Substitutions in a minibinder against a bacterial GIY-YIG domain-containing protein

Target sequence: MFYTYVLLCDNGAYYKGFTNNLERHYQQHLNGNGAKYTAKHKPIKITYYETFKTEQEAVAREKYFKSGAGREWLKTQIDLLPCLPSGRSDRTA

Starting binder sequence: QPPPEEELRVRMLSPDPNIVRTRMYRRGDGFRLEAVLRDGREKGFLSDRLPESRRFVVFGVRFELLN

In silico complex, binder last:
């Protein structure tokens, strides 16, 4: 099983990656041993992940998350929003 | 290993045809919400805070916390 995941970093940016073991790899990022980017910009938390059966799928999904379209799509998935009376989320709270 | 996270009861108010099951777990002052997809894949959302109200939106889907 493979994971494509998103971290919030202390500079406000989102780091996207993939792994076969999400919790172990997240601990590597916290210890400064995960990636050069997250050694410089400390991760605050995991915000989102998806699972895949193959590495190829997870890599392709990571590439999508790093694209402009993928970034816009992630905004719809990674916000905790209040439920409005009309059934719409309030993204401007 | 730390003890299992406390499961919170939750239901989907606006069904998504690709989501067949959801589970929600307390994590410190926040939570993790898991969704199992029709193709057997999973996705997860993690927050460092609980929802401010019983009804909330994640994944573009409306949920209700049942307690």
């Amino acid at each position: 099983m493979f994971y494509t995941y998103v971290l919030l970093c202390d500079n406000g940016a989102y780091y996207k990656g993939f792994t076969n073991n999400l919790e172990r790899h997240y601990q590597q990022h916290l210890n400064g041993n995960g990636a050069k980017y997250t050694a410089k910009h400390k991760p605050i938390k995991i915000t989102y992940y998806e699972t895949f059966k193959t590495e190829q799928e997870a890599v392709a999904r990571e590439k999508y998350f790093k694209s402009g379209a993928g970034r816009e799509w992630l905004k719809t998935q990674i916000d905790l929003l209040p439920c409005l009376p009309s059934g719409r989320s309030d993204r401007t709270a | 290993q730390p003890p299992p996270e406390e499961e919170l009861r939750v239901r989907m108010l606006s069904p998504d045809p690709n989501i067949v099951r959801t589970r929600m777990y307390r994590r410190g002052d926040g939570f993790r919400l898991e969704a199992v997809l029709r193709d057997g894949r999973e996705k997860g959302f993690l927050s460092d805070r609980l929802p401010e109200s019983r009804r909330f939106v994640v994944f573009g889907v409306r949920f209700e916390l049942l307690n």

All structures and binding outcomes here are computer predictions, not measurements.

Binder Arg49, in a loop, only grazes target Leu80. Does Arg49Tyr strengthen the predicted hold on the target?

Result: No, it stays about the same, and the starting design remains the reference for comparison. The ring settles against Leu80, but binder Arg41 loses target Thr51 and binder Arg55 loses target Cys83, perhaps cancelling the gain.

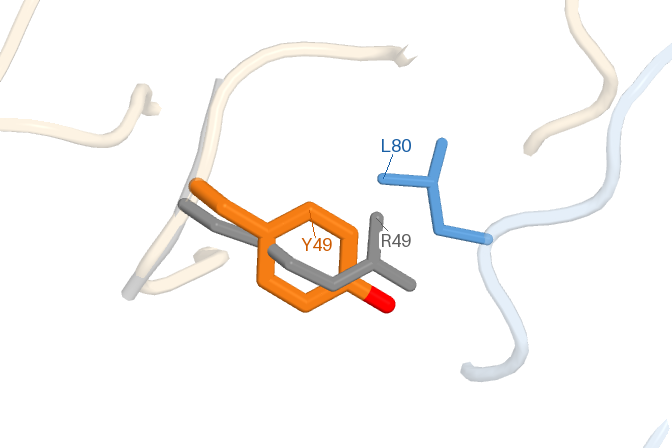
Arg49Tyr beside target Leu80, with the old side chain gray, the new one orange and the target blue. Only one of the repeated predictions is pictured each time, with dashes for its possible hydrogen bonds; the description keeps to bonds found in a majority of the models.

Binder Glu42, in strand 4, hydrogen-bonds to target Thr51, partly backbone to backbone. Weaker or stronger: the binder with Glu42Asn?

Result: Stronger, by prediction, and this candidate becomes the reference. Asparagine keeps the bonds, and binder Arg32 gains a hydrogen bond to target Tyr49. A neutral side chain may be more comfortable near the target's acidic Glu50.

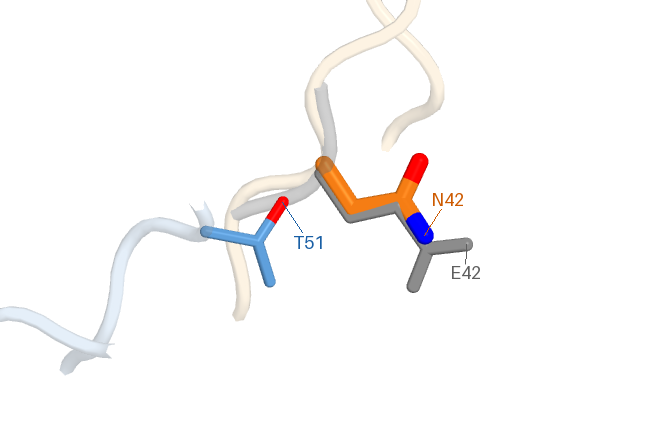
Glu42Asn with target Thr51.

Binder Glu34, in strand 3, hydrogen-bonds to target Tyr49. True or false: Glu34Phe would favor binding.

Result: False; predicted binding is far weaker. Phenylalanine hardly reaches Tyr49, and Arg32 loses its bond there too. This tyrosine seems to need polar partners.

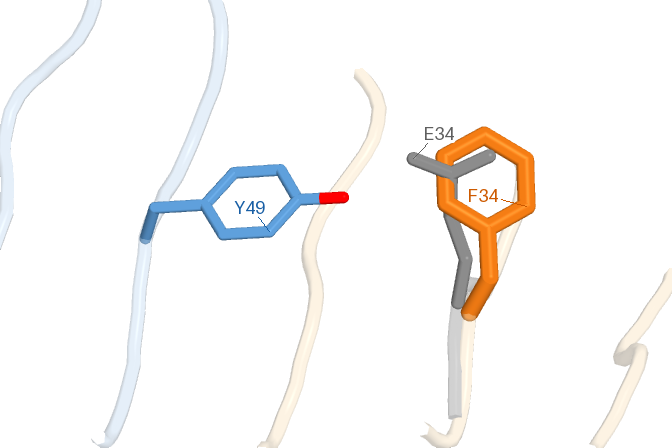
Glu34Phe with target Tyr49.

Binder Met12, in strand 1, has no lasting target contact, while Arg55, in strand 5, rests on target Cys83. Is the candidate with Met12Arg and Arg55Glu a stronger binder than the reference?

Result: No, it is predicted to be roughly equivalent and is set aside. Arg12 makes no lasting contact either. Glu55 trades packing for a backbone hydrogen bond with Cys83, possibly an even exchange.

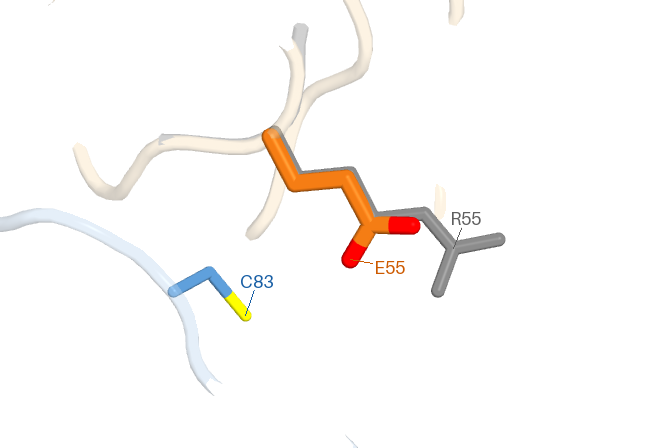
Arg55Glu with target Cys83.

Binder Leu46, in strand 4, lies against target Ile46, Thr47 and Tyr49 and pairs its backbone with Thr47. Binder Val58, in strand 5, skims target Gln77, Asp79 and Leu80. Would Leu46Lys with Val58Ile disrupt binding?

Result: Yes, severely, in the model. Ile58 packs against Leu80, but Lys46 keeps only its contact with target Ile46. A charge on this largely nonpolar patch is the likelier culprit, though the substitutions are not separated.

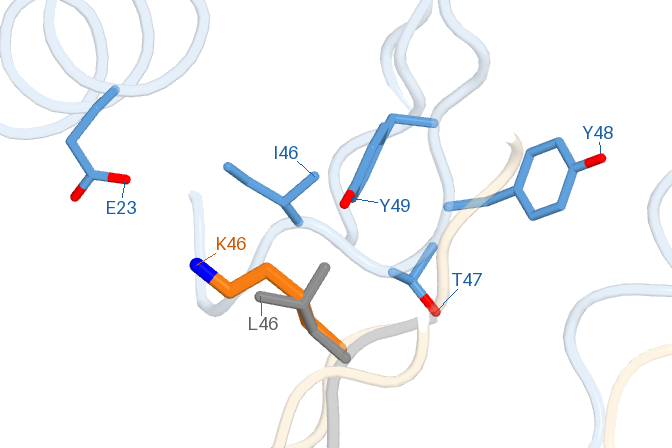
Leu46Lys with target Ile46, Thr47 and Tyr49.

Binder Ser47, in strand 4, brushes target Leu80. Is binding preserved, improved or reduced following Ser47Ile?

Result: Predicted binding is reduced. Isoleucine reaches target Ile78, and nearby packing grows, but binder Arg32, Arg41 and Lys43 lose polar links to target Tyr49, Glu50 and Gln77, respectively. The added bulk may shift the strand.

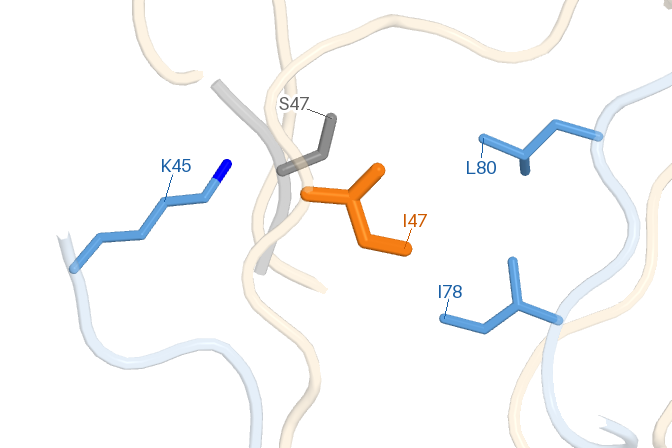
Ser47Ile with target Lys45, Ile78 and Leu80.

Binder Arg32, in strand 3, hydrogen-bonds to target Tyr49. Does Arg32Ile strengthen the hold?

Result: No, modelled binding weakens. Isoleucine makes no lasting contact, and new backbone bonds elsewhere do not compensate. A long polar side chain is probably needed to reach the tyrosine.

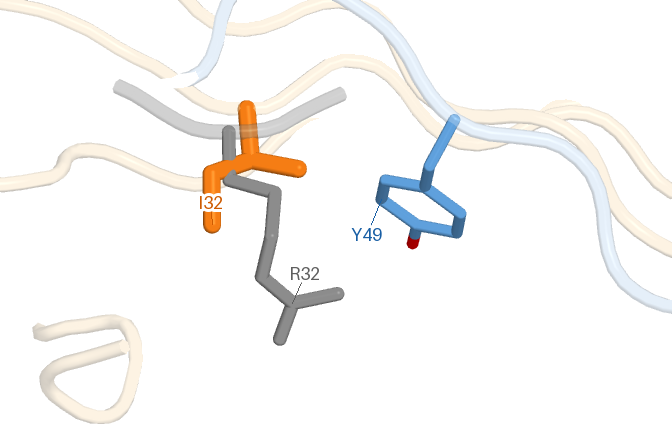
Arg32Ile with target Tyr49.

Binder Leu46 covers target Ile46, Thr47 and Tyr49, and neighboring Ser47 just reaches target Leu80. Weaker or stronger: the binder with Leu46Tyr and Ser47Gln?

Result: Weaker, as computed. Tyr46 keeps leucine's contacts and hydrogen-bonds to target Glu23, while Gln47 bonds to target Lys45. Binder Arg41 loses its packing on target Thr51, but the contacts do not really explain the decline.

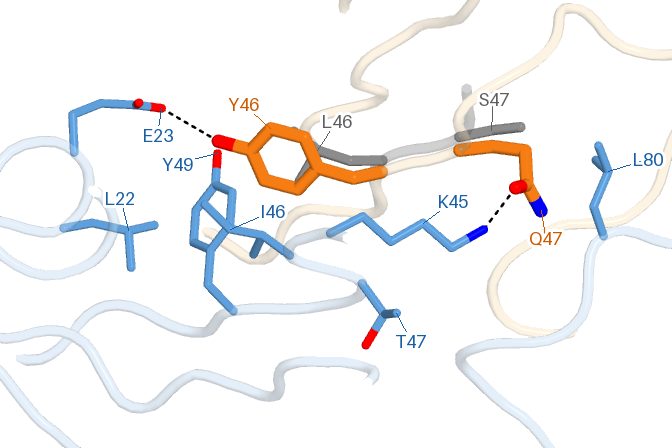
Leu46Tyr and Ser47Gln with target Glu23, Lys45, Ile46, Thr47 and Tyr49.

Binder Leu13 sits in a loop with no lasting target contact. True or false: Leu13Glu would favor binding.

Result: True, in the prediction, and this becomes the reference. Glu13 also stays off the target, while binder Pro2 and Asp48 gain packing on target Glu23 and Lys45. The effect looks indirect; glutamate may suit a loop facing water.

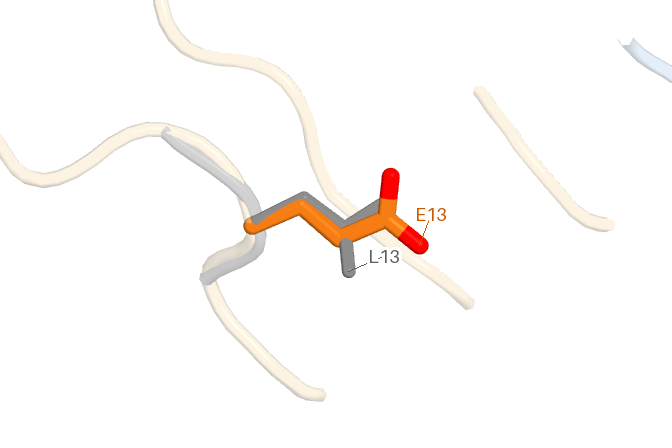
Leu13Glu, with no target residue near enough to draw.

Binder Leu46 pairs its backbone with target Thr47 and packs around it, while Val58 skims target Asp79 and Leu80. Is the candidate with Leu46Pro and Val58Phe stronger than the reference?

Result: No, it is predicted to be far weaker, and the model cannot place it reliably. Proline lacks the amide hydrogen used in strand pairing, a plausible cause, though Phe58 may contribute.

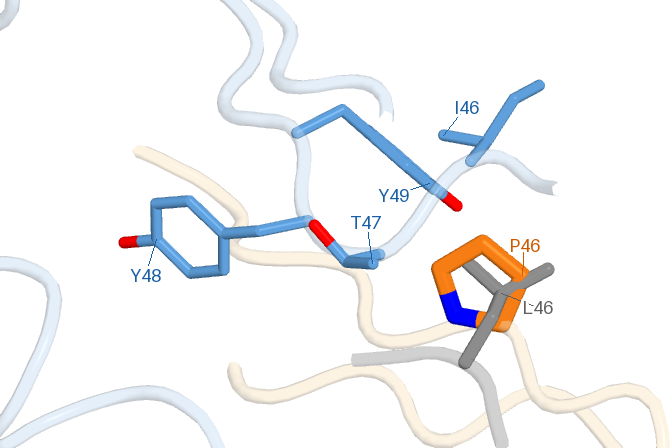
Leu46Pro with target Ile46, Thr47, Tyr48 and Tyr49.

Binder Val57, in strand 5, packs against target Leu81 and pairs with its backbone. Would Val57Thr disrupt binding?

Result: Yes, predicted binding falls sharply. The backbone bond survives, but the packing goes, as do the contacts of binder Pro2 and Arg27 with target Glu23. Threonine has nearly valine's shape, so its hydroxyl is probably unwelcome beside leucine.

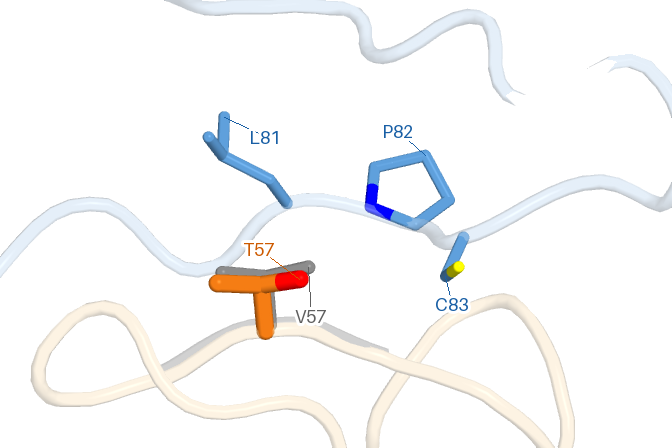
Val57Thr with target Leu81, Pro82 and Cys83.

Binder Thr22, in strand 2, has no lasting target contact, and Phe59, in a loop, rests on target Tyr48 and Gln77. Is binding preserved, improved or reduced following Thr22Ala and Phe59Trp?

Result: Improved, by prediction, and both pass into the reference. Ala22 stays off the target, and Trp59 keeps only Gln77. The broader ring might fit better, but the contacts show no clear cause, and neither substitution can be credited alone.

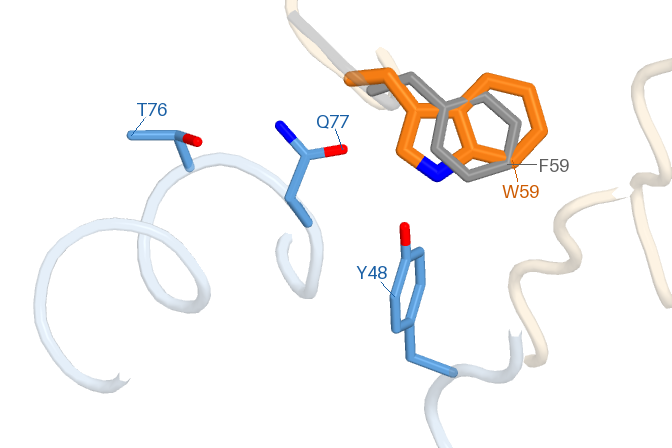
Phe59Trp with target Tyr48, Thr76 and Gln77.

Binder Lys43, in strand 4, lies along target Tyr48. Does Lys43Leu strengthen the hold?

Result: No, computed binding is far weaker, with no trustworthy placement of the binder. Lysine can lay its chain on the ring and offer a charged tip to nearby target Glu50 and Gln77; leucine likely fails that double role.

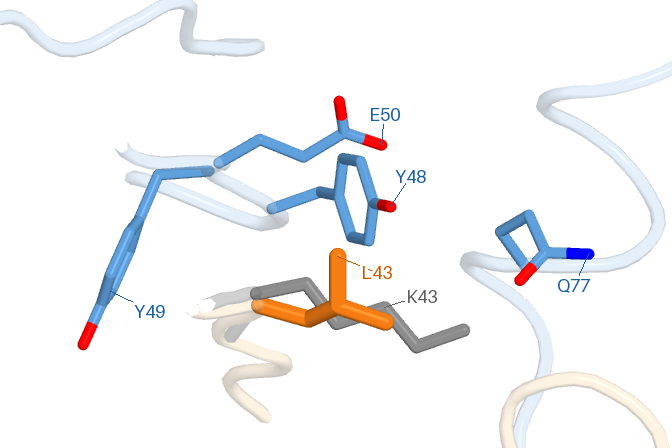
Lys43Leu with target Tyr48, Tyr49, Glu50 and Gln77.

Binder Leu46 still packs against target Ile46, Thr47 and Tyr49. Weaker or stronger: the binder with Leu46Ile?

Result: Weaker, in the model. Isoleucine keeps the backbone bond and most of the packing, but no longer packs against Thr47. It is just as nonpolar as leucine, so shape appears to matter here.

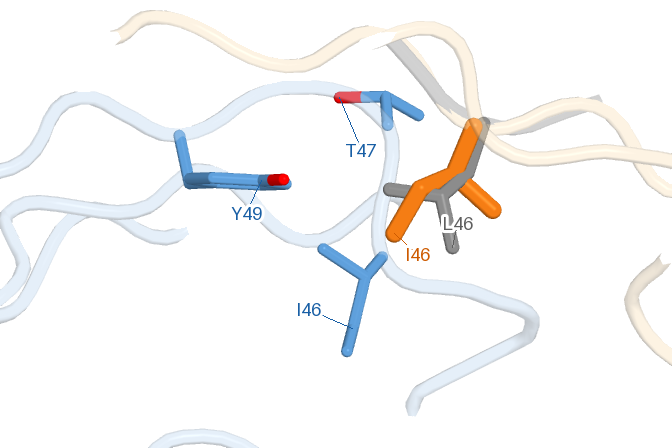
Leu46Ile with target Ile46, Thr47 and Tyr49.

Binder Ser47 makes only glancing contact with target Leu80. True or false: Ser47Trp would favor binding.

Result: False; it is expected to disfavor binding heavily. Tryptophan merely grazes target Lys45 and Ile78, and binder Asp48 loses its packing on Lys45. Together with the isoleucine and glutamine candidates, this suggests the position should stay small.

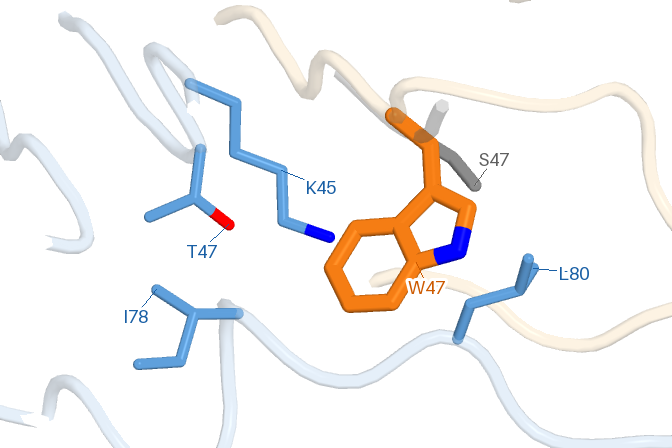
Ser47Trp with target Lys45, Thr47, Ile78 and Leu80.

Binder Leu46 spans the patch formed by target Ile46, Thr47 and Tyr49. Is the Leu46Thr candidate stronger than the reference?

Result: No, far weaker by prediction. Threonine hydrogen-bonds to the backbone of target Ile46 but gives up the packing and the pairing with Thr47, and binder Arg32 loses Tyr49. It seems too short and polar to cover the patch.

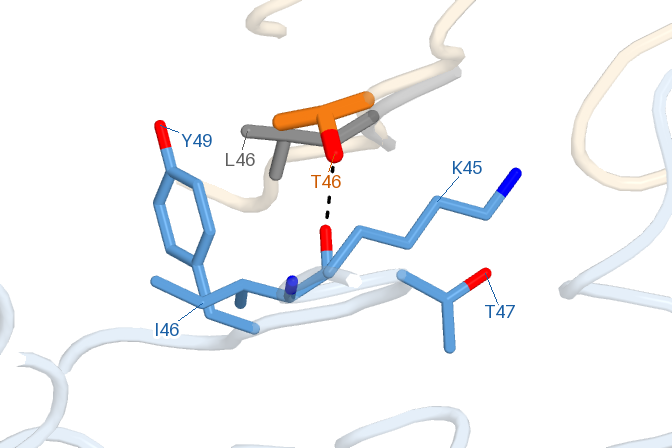
Leu46Thr with target Lys45, Ile46, Thr47 and Tyr49.

In strand 5, binder Arg55 rests on target Cys83 and Phe56 on target Leu80. Would Arg55Ala with Phe56Leu disrupt binding?

Result: Yes, modelled binding drops. Neither smaller residue keeps a lasting contact, and binder Phe31 and Phe45 also leave Leu80. The phenylalanines may work as a cluster, although Arg55Ala could share the blame.

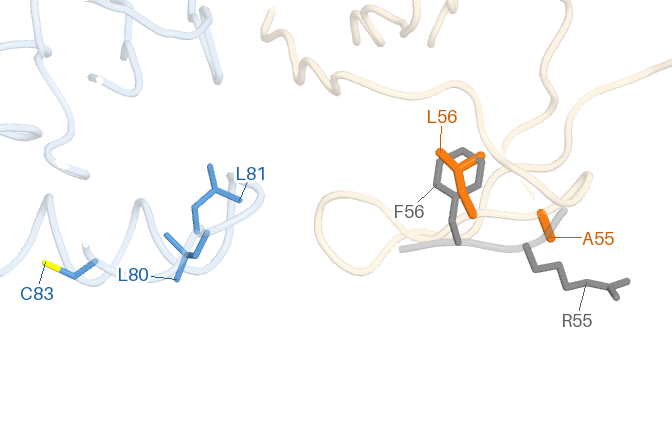
Phe56Leu and Arg55Ala with target Leu80, Leu81 and Cys83.

Binder Leu46 packs against target Ile46, Thr47 and Tyr49, and Trp59 against target Gln77. Is binding preserved, improved or reduced following Leu46Thr and Trp59Phe?

Result: Greatly reduced, as computed. Phe59 regains target Tyr48, and Thr46 bonds to the backbones of target Ile46 and Thr47, yet leucine's packing is gone. Leu46Thr alone also causes a large predicted loss, so it probably dominates here.

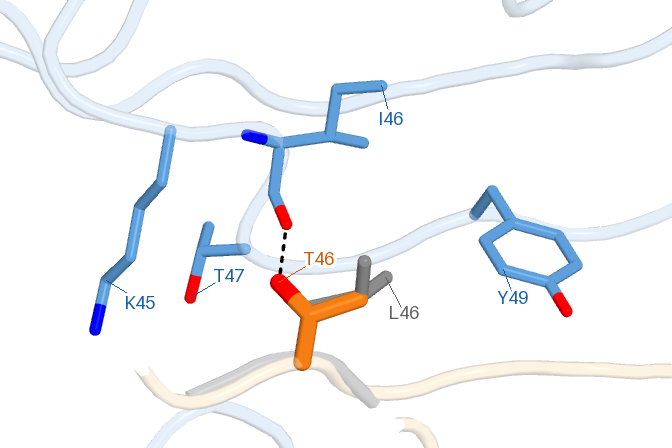
Leu46Thr with target Lys45, Ile46, Thr47 and Tyr49.

Binder Gly44, in strand 4, pairs its backbone with target Tyr49. Does Gly44Ile strengthen the hold?

Result: No, predicted binding weakens. Isoleucine keeps the pairing and packs against Tyr49, but Arg32 loses its bond there, and binder Pro2 and Arg27 lose target Glu23. Glycine may leave room that the tyrosine and its partners need.

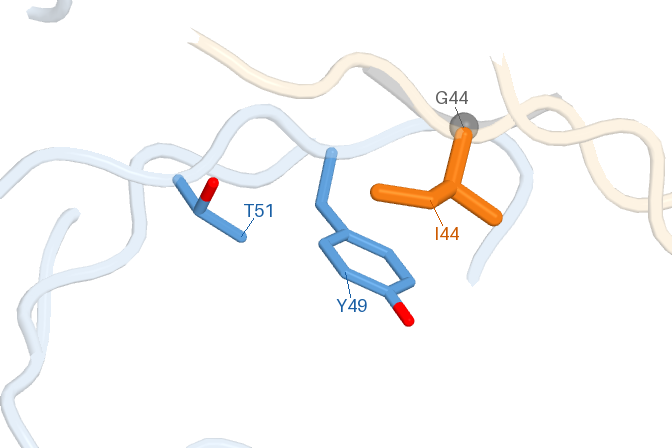
Gly44Ile with target Tyr49 and Thr51.

The best design is therefore the last reference, carrying Leu13Glu, Thr22Ala, Glu42Asn and Phe59Trp. It is predicted to bind far better than the start, with a confidently modelled interface.

Final binder sequence: QPPPEEELRVRMESPDPNIVRARMYRRGDGFRLEAVLRDGRNKGFLSDRLPESRRFVVWGVRFELLN

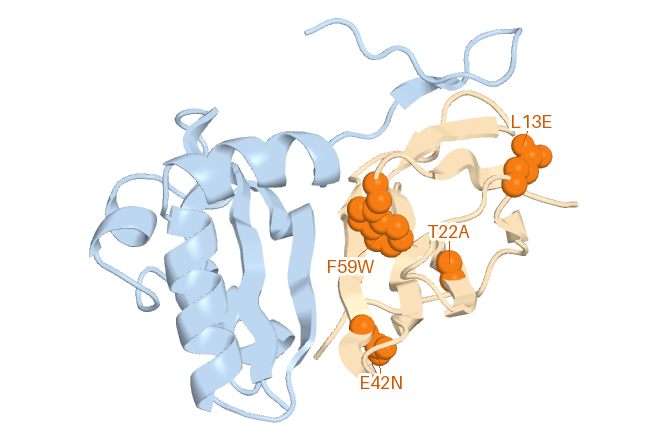
The final complex, with the target pale blue, the binder pale orange and the side chains that differ from the start as orange spheres.

What does this target want? The predictions favor backbone pairing, from binder positions 42, 44 and 46 to target Thr51, Tyr49 and Thr47, and from position 57 to target Leu81. They favor closely fitting nonpolar side chains: binder Leu46 over target Ile46, Thr47 and Tyr49, Val57 against target Leu81, and phenylalanines at 31, 45 and 56 around target Leu80. Tryptophan at 59 meets target Gln77, though its benefit is seen only alongside Thr22Ala.

Among polar binder residues, the predictions favor Arg32 and Glu34 for target Tyr49, Lys43 along target Tyr48, neutral Asn42, and Glu13 away from the interface. The best design also has salt bridges from binder Arg27, Arg41 and Asp48 to target Glu23, Glu50 and Lys45, respectively. The predictions argue against bulk at binder positions 44 and 47, nonpolar replacements at 32, 34 and 43, a hydroxyl at 57, and every replacement tried for Leu46. An added contact often comes with losses elsewhere, so the whole interface has to be weighed.